# Shaping an antibody Fv against a DUF6898 protein

How does an antibody grip a surface where greasy side chains lie among hydroxyls, exposed backbone and lysines? Burying the greasy groups is favorable, but each polar group stripped of water needs a new partner. The strands, loops and neighboring helix at this site on a DUF6898 domain-containing protein from Rhodospirillales pose that problem.

Target sequence: MRHQGYILEFHQVGSYVKVSAFDPVTLTEVSTMGPANLSQAELGRLAIRKLEFVLARQNADSAGGTPGERK

Starting Fv: VH: EVQLVQSGAEVKKPGESLKISCKGSGYSSTLSLNGWVRQMPGKGLEWMGDIFSDNGYITYSEKFKVQVTISADKSISTAYLQWSSLKASDTAMYYCARADIYSPDDNGAQFAYWGQGTLVTVSS VL: DIVMTQTPLSLSVTPGQPASISCRSSQSLQDSNGNIHLHWYLQKPGQSPQLLIYKASNRASGVPDRFSGSGSGTDFTLKISRVEAEDVGVYYCSQSHKLPITFGQGTKVEIK

Predicted complex (target, then binder):
């Protein structure tokens, strides 16, 4: 599923859903989890927020930004 | 070695507030689930809710949803359980528990690590 | 809510003898991938719970091989091949297949 140019995948594991967000431009992928009673829109926002944090760290590395965390 | 150290026992009166803590150490997994479990005197275990370390998302049991607040301070690896107004029926042992997620087949609710418990006594 | 029912609720065992504890769920605990979200915990007297078995049959780290778990669907069993004095306490099954997470009533194991 495409969302804001990202690709989302949802995998339910019992009472929780693993959500992956992938940026096809940078080939960056992150994963997080949320409870199965959340909507796909809410679950997607959790994963996209994490992906955008990671992408922002990648850009800051070339501009001499703060030493980054990876998540 | 993973450790969960809870705040000490509490003796309170009805109507008072309380915030108990659970500080984690010894493991640096970036993905974990921190849960709270109640055990009333002489009774079994009841799941109250949990908080996801990665995204801070909180899930409550419906039974406890309006009675307690779960929170965390990631900067000091500490989870909290909080009452705004205690009742005598809140007298119980409260455990924090943690599950690290290592596998795509884990839902994070197999709690491998437990704190020592915090005894909360609420009496007039 | 998924109801977890343990039998027996109390068990008195001669040291060195086997013990068996049954746990039944009101719904299947097996997901569409075949994973079973059933766990066993032991609470020794005066102690916190500890994980024994996760996902029906996997022993947690440090758990002796005299403990084994089995079952599928709605019927699960914890077995202790030879009960030792250190195995006394209350055993709980728990499900994480659907929220809320629920526990069985507990089975108290004592040495006679």
């Amino acid at each position: 599923m495409r969302h804001q140019g990202y690709i989302l995948e949802f995998h339910q594991v019992g009472s929780y859903v693993k959500v992956s967000a992938f940026d096809p431009v940078t080939l960056t992928e992150v994963s997080t989890m949320g409870p199965a009673n959340l909507s796909q829109a809410e679950l997607g926002r959790l994963a996209i927020r994490k992906l955008e944090f990671v992408l922002a760290r990648q850009n800051a590395d070339s501009a001499g930004g703060t030493p980054g965390e990876r998540k | 070695e993973v450790q969960l150290v809870q705040s000490g026992a509490e003796v309170k009166k009805p109507g008072e507030s309380l915030k108990i803590s659970c500080k984690g150490s010894g493991y640096s997994s970036t993905l974990s689930l921190n849960g709270w479990v109640r055990q009333m005197p002489g009774k079994g275990l009841e799941w109250m809710g949990d908080i996801f370390s990665d995204n801070g998302y909180i899930t409550y049991s419906e039974k406890f949803k309006v009675q307690v607040t779960i929170s965390a301070d990631k900067s000091i690896s500490t989870a909290y359980l909080q009452w705004s107004s205690l009742k005598a029926s809140d007298t119980a042992m409260y455990y924090c528990a943690r599950a690290d997620i290592y596998s795509p087949d884990d839902n994070g609710a197999q709690f491998a690590y437990w704190g020592q418990g915090t005894l909360v006594t609420v009496s007039s | 809510d998924i109801v977890m029912t343990q039998t027996p609720l109390s068990l008195s065992v001669t040291p060195g003898q086997p013990a068996s504890i049954s746990c039944r769920s009101s719904q299947s605990l097996q997901d569409s991938n075949g994973n079973i979200h059933l766990h066993w915990y032991l609470q020794k007297p005066g102690q916190s719970p500890q994980l024994l078995i996760y996902k029906a049959s996997n022993r947690a780290s440090g758990v002796p091989d005299r403990f084994s778990g089995s079952g599928s669907g709605t019927d699960f069993t914890l077995k202790i091949s030879r009960v030792e004095a250190e195995d006394v306490g209350v055993y709980y099954c728990s499900q994480s297949h659907k929220l809320p997470i629920t526990f069985g009533q507990g089975t108290k194991v004592e040495i006679k």

All structures and outcomes here are computed, not measured, and real binding may differ. Binder residues carry HC (heavy chain) or LC (light chain), target residues have no prefix, and numbering is sequential along each chain. Each variant is built from and compared with the reference, the best design so far.

## HC A109L

HC A109, in CDR-H3, has no lasting contact with the target. The leucine variant is predicted to engage about as strongly as the reference. Leucine reaches V13, G14, S15 and Y16, so added contact alone need not help.

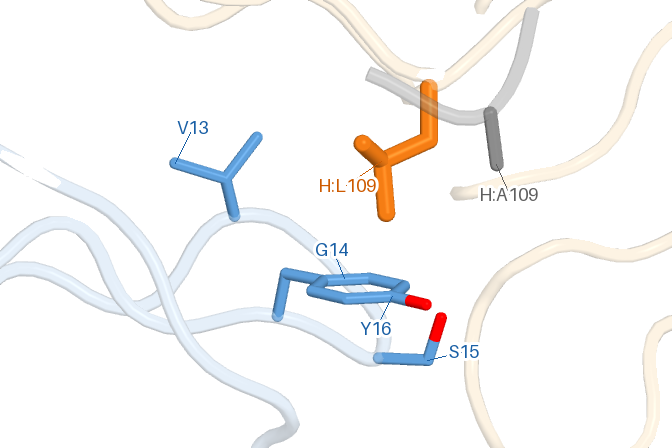
HC A109L near V13, G14, S15 and Y16, with the old side chain gray, the new orange and target residues blue. These views use one predicted model apiece and draw its polar contacts as dashes; some don't hold up in repeat predictions, and the text doesn't count them.

## HC D54W

HC D54, in CDR-H2, hydrogen-bonds to T32 and forms a salt bridge with K50. With tryptophan, predicted affinity comes out far behind the reference. The variant cannot be placed reliably, plausibly because a bulky, neutral ring cannot replace the carboxylate's polar pairing.

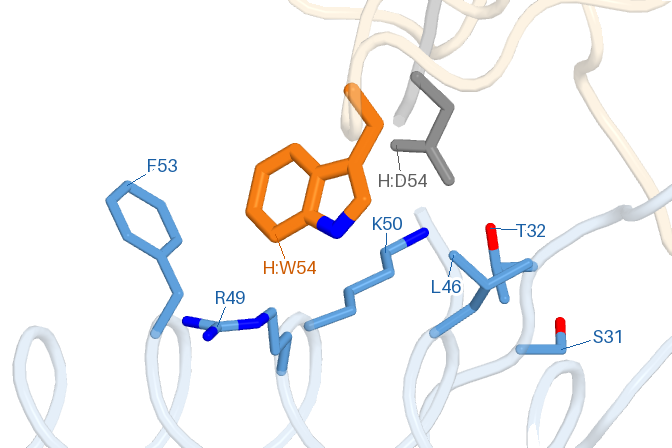
HC D54W near T32, R49 and K50.

## HC Y57H + LC K98S

HC Y57, in CDR-H2, rests on P35 and L38, while LC K98, in CDR-L3, grazes S15. The pair is expected to leave binding about equally potent. Histidine keeps both contacts, suggesting that another flat ring can serve, and the serine's backbone hydrogen-bonds to S15.

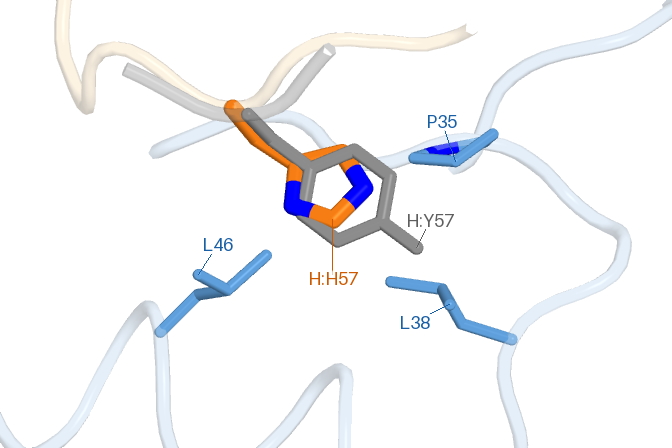
HC Y57H near P35, L38 and L46.

## HC Y57K + HC N107T

HC Y57 covers P35 and L38, and HC N107, in CDR-H3, touches V13 and Y16. This variant is predicted to engage far less strongly than the reference. Its binding geometry is uncertain, and the pair alone cannot apportion the blame.

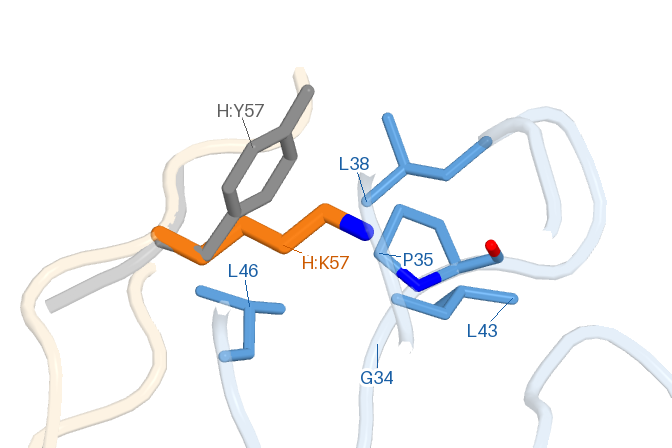
HC Y57K, overlaid on the reference pose, near P35, L38 and L46.

## HC F52H

HC F52, in CDR-H2, lies against M33. The histidine variant's computed affinity comes out roughly even with the reference. The smaller, more polar ring still meets M33, which probably explains the tolerance.

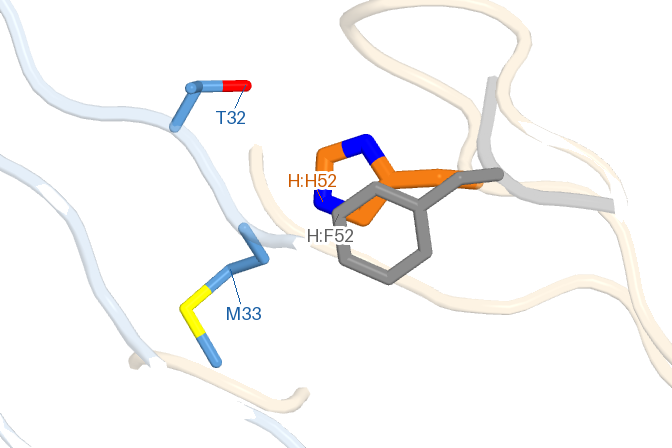
HC F52H near T32 and M33.

## HC Y57K

Here the only substitution replaces the ring lying over P35 and L38. Lysine is expected to render the binder less potent, and no dependable pose emerges. A flexible, charged side chain probably suits this nonpolar patch poorly.

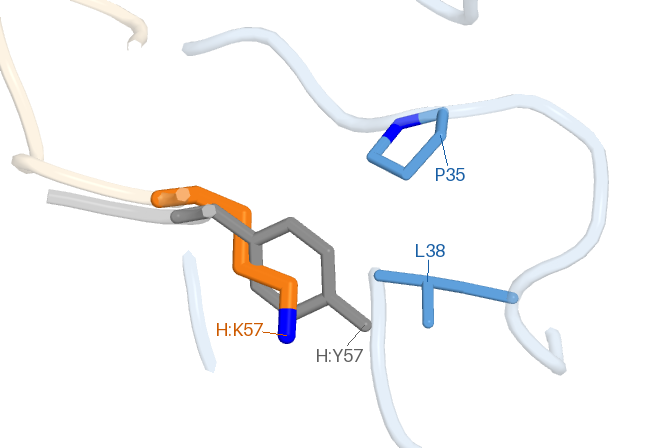
HC Y57K near P35 and L38.

## HC G108S

HC G108, in CDR-H3, makes no consistent target contact. The serine variant is predicted to engage more strongly and becomes the reference. Serine also stays off the target, but HC A109 now meets Y16 and the LC K98 backbone hydrogen-bonds to S15. Being less flexible than glycine, serine may steady the loop in a useful shape.

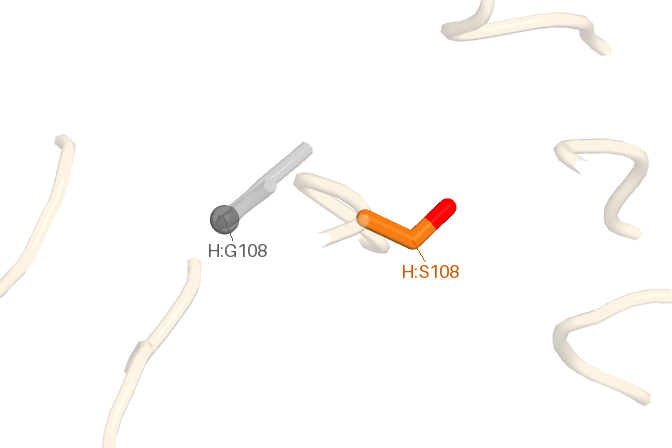
HC G108S, with no target residue close enough to draw.

## HC Y57K with HC S108 in place

In this reference, HC Y57 touches L46 as well as P35 and L38. The lysine variant's predicted affinity falls far behind, again without a trustworthy pose. The CDR-H3 change apparently cannot offset trading a ring for a charge beside these hydrocarbon side chains.

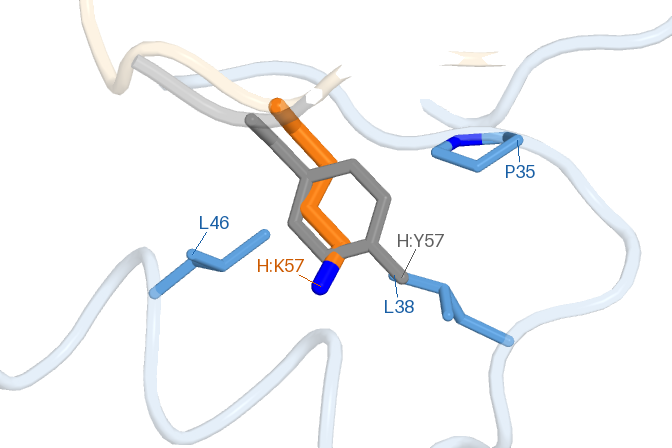
HC Y57K near P35, L38 and L46.

## HC F52L + HC A109T

HC F52 now spans Y16, M33 and G34, and HC A109 touches Y16. Together, the substitutions are expected to make binding less potent. Leucine retains only M33, threonine merely brushes V13, S15 and Y16, and the LC K98 bond to S15 disappears. Looser packing around Y16 is a likely cause, to which either substitution could contribute.

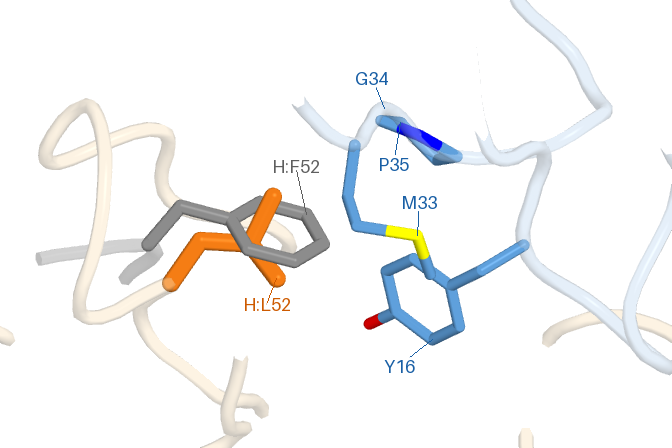
HC F52L near Y16, M33, G34 and P35.

## HC A99I + LC H37Y

HC A99, in CDR-H3, lacks a stable contact, while LC H37, in CDR-L1, touches G14. The variant is predicted to engage more strongly, and both substitutions join the reference. Isoleucine reaches Y16, while the new tyrosine covers V13 and G14 and hydrogen-bonds to the G14 backbone. Elsewhere, HC F52 gains P35 and HC Y57 loses L46. Filling space beside a ring and satisfying exposed backbone could both help, but their shares are unresolved.

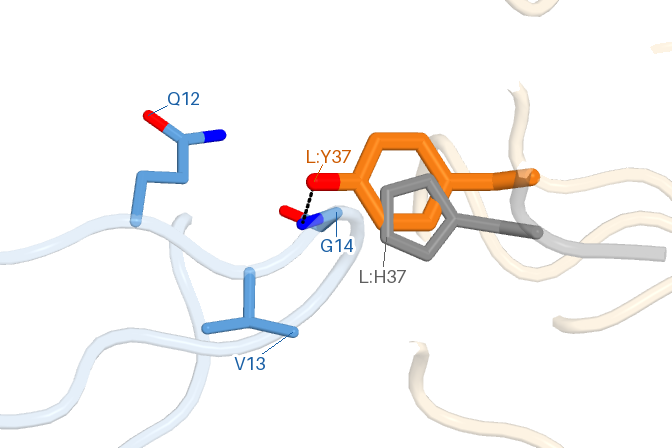
LC H37Y near Q12, V13 and G14.

## HC I101F

HC I101, in CDR-H3, contacts V13 and M33. With phenylalanine, predicted affinity comes out ahead, and this variant becomes the reference. The ring keeps M33 and exchanges V13 for Y16, while HC D54 loses its packing against K50 but keeps the salt bridge. Aromatic rings associate well with both tyrosine and methionine sulfur, which may explain the gain.

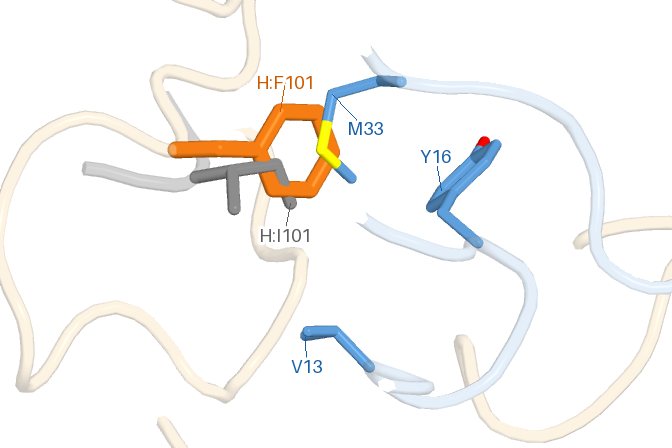
HC I101F near V13, Y16 and M33.

## HC N55F

HC N55, in CDR-H2, hydrogen-bonds to T32 and the M33 backbone. Phenylalanine is expected to render the binder less potent. It leans against R49 and K50 instead, which apparently does not repay the loss of the amide's bonds to the strand.

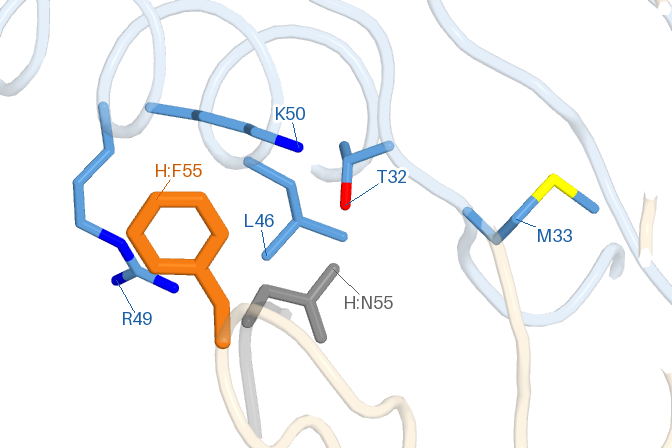
HC N55F near T32, M33, R49 and K50.

## HC F52L + LC Y37H

HC F52 touches Y16, M33, G34 and P35, while LC Y37 covers V13 and G14 and bonds to the G14 backbone. The variant is predicted to engage less strongly than the reference. Leucine keeps only M33 and G34, histidine simply touches G14, and LC K98 loses its bond to S15. New contacts from HC F101 to V13 and LC I101 to Y16 seem insufficient to compensate for the two smaller side chains.

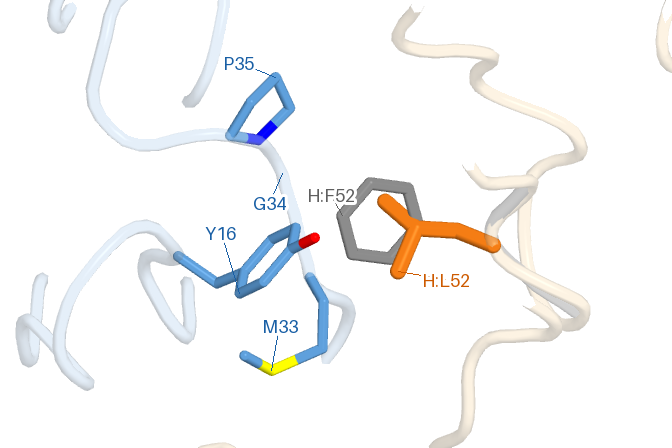
HC F52L near Y16, M33, G34 and P35.

## HC L31Y + HC Y57L

HC L31, in CDR-H1, lies along target S31, T32 and M33, and HC Y57 covers P35 and L38. The pair's computed affinity comes out behind the reference. HC Y31 loses T32, HC L57 leaves both partners for L46, and HC F101 picks up V13. Uncovering P35 and L38 may be costly, although neither substitution is isolated.

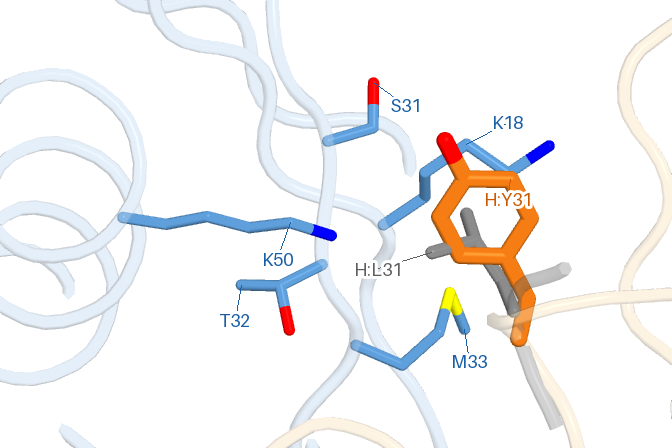
HC L31Y near target S31, T32 and M33.

## HC F101V + LC H97T

HC F101 sits against Y16 and M33, and LC H97, in CDR-L3, bonds backbone to backbone with S15. These substitutions are expected to make binding less potent. Threonine preserves the backbone bond, while valine touches V13 and M33 but misses Y16. The lost aromatic contact is a plausible cause, though threonine may contribute.

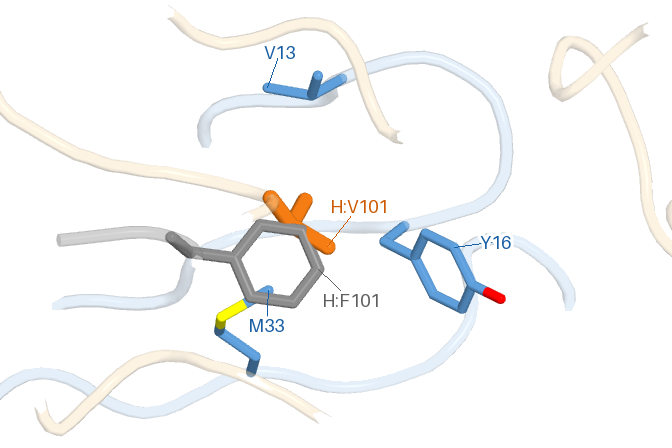
HC F101V near V13, Y16 and M33.

## HC Y57F

This substitution removes the hydroxyl from the ring resting on P35 and L38. The variant is predicted to engage about as strongly as the reference, which keeps its tyrosine. Phenylalanine holds both contacts, suggesting that the ring does the work.

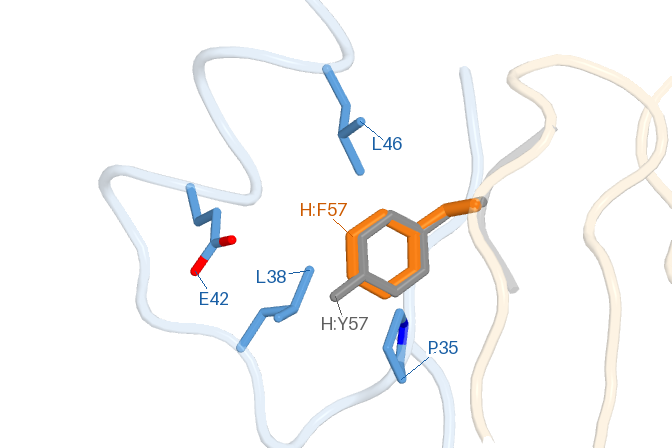
HC Y57F near P35, L38 and L46.

## HC F101E

HC F101 bridges Y16 and M33. With glutamate, predicted affinity comes out behind the reference. Both contacts vanish, and the new side chain only grazes K18. A nearby opposite charge is probably poor compensation for lost nonpolar packing.

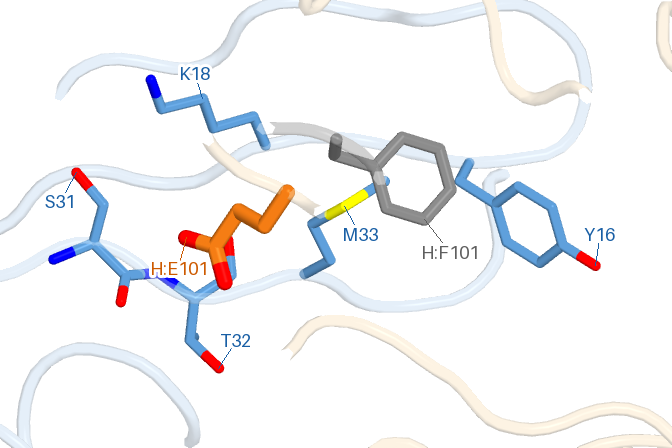
HC F101E near Y16, K18 and M33.

## What this target wants from a binder

The best design carries HC A99I + HC I101F + HC G108S + LC H37Y. It is predicted to bind far better than the start, with moderate confidence in the modelled interface.

Final Fv: VH: EVQLVQSGAEVKKPGESLKISCKGSGYSSTLSLNGWVRQMPGKGLEWMGDIFSDNGYITYSEKFKVQVTISADKSISTAYLQWSSLKASDTAMYYCARIDFYSPDDNSAQFAYWGQGTLVTVSS VL: DIVMTQTPLSLSVTPGQPASISCRSSQSLQDSNGNIYLHWYLQKPGQSPQLLIYKASNRASGVPDRFSGSGSGTDFTLKISRVEAEDVGVYYCSQSHKLPITFGQGTKVEIK

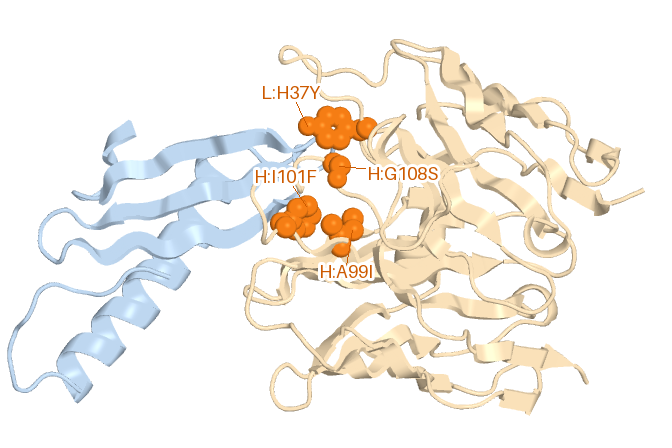
The final complex, with the target pale blue, the binder pale orange and side chains that differ from the start as orange spheres.

The predictions favor nonpolar enclosure of Y16 and M33. HC F52 and HC F101 touch both, while HC L33 and HC I99 flank Y16 and HC D50 hydrogen-bonds to it. Over P35 and L38, they favor a flat ring at HC position 57, with no need for a hydroxyl.

The polar groups call for matched partners: HC D54 for T32 and K50, and HC N55 for T32 and the M33 backbone. LC Y37, favored together with HC I99, bonds to the G14 backbone, and the backbone of LC positions 96 to 98 holds S15. HC S108 appears to help indirectly.

The predictions argue against lysine at HC position 57, glutamate or smaller aliphatic side chains at HC position 101, and bulky aromatics in place of HC D54 or HC N55. Leucine at HC position 52 is also suspect, although it appears only alongside other substitutions.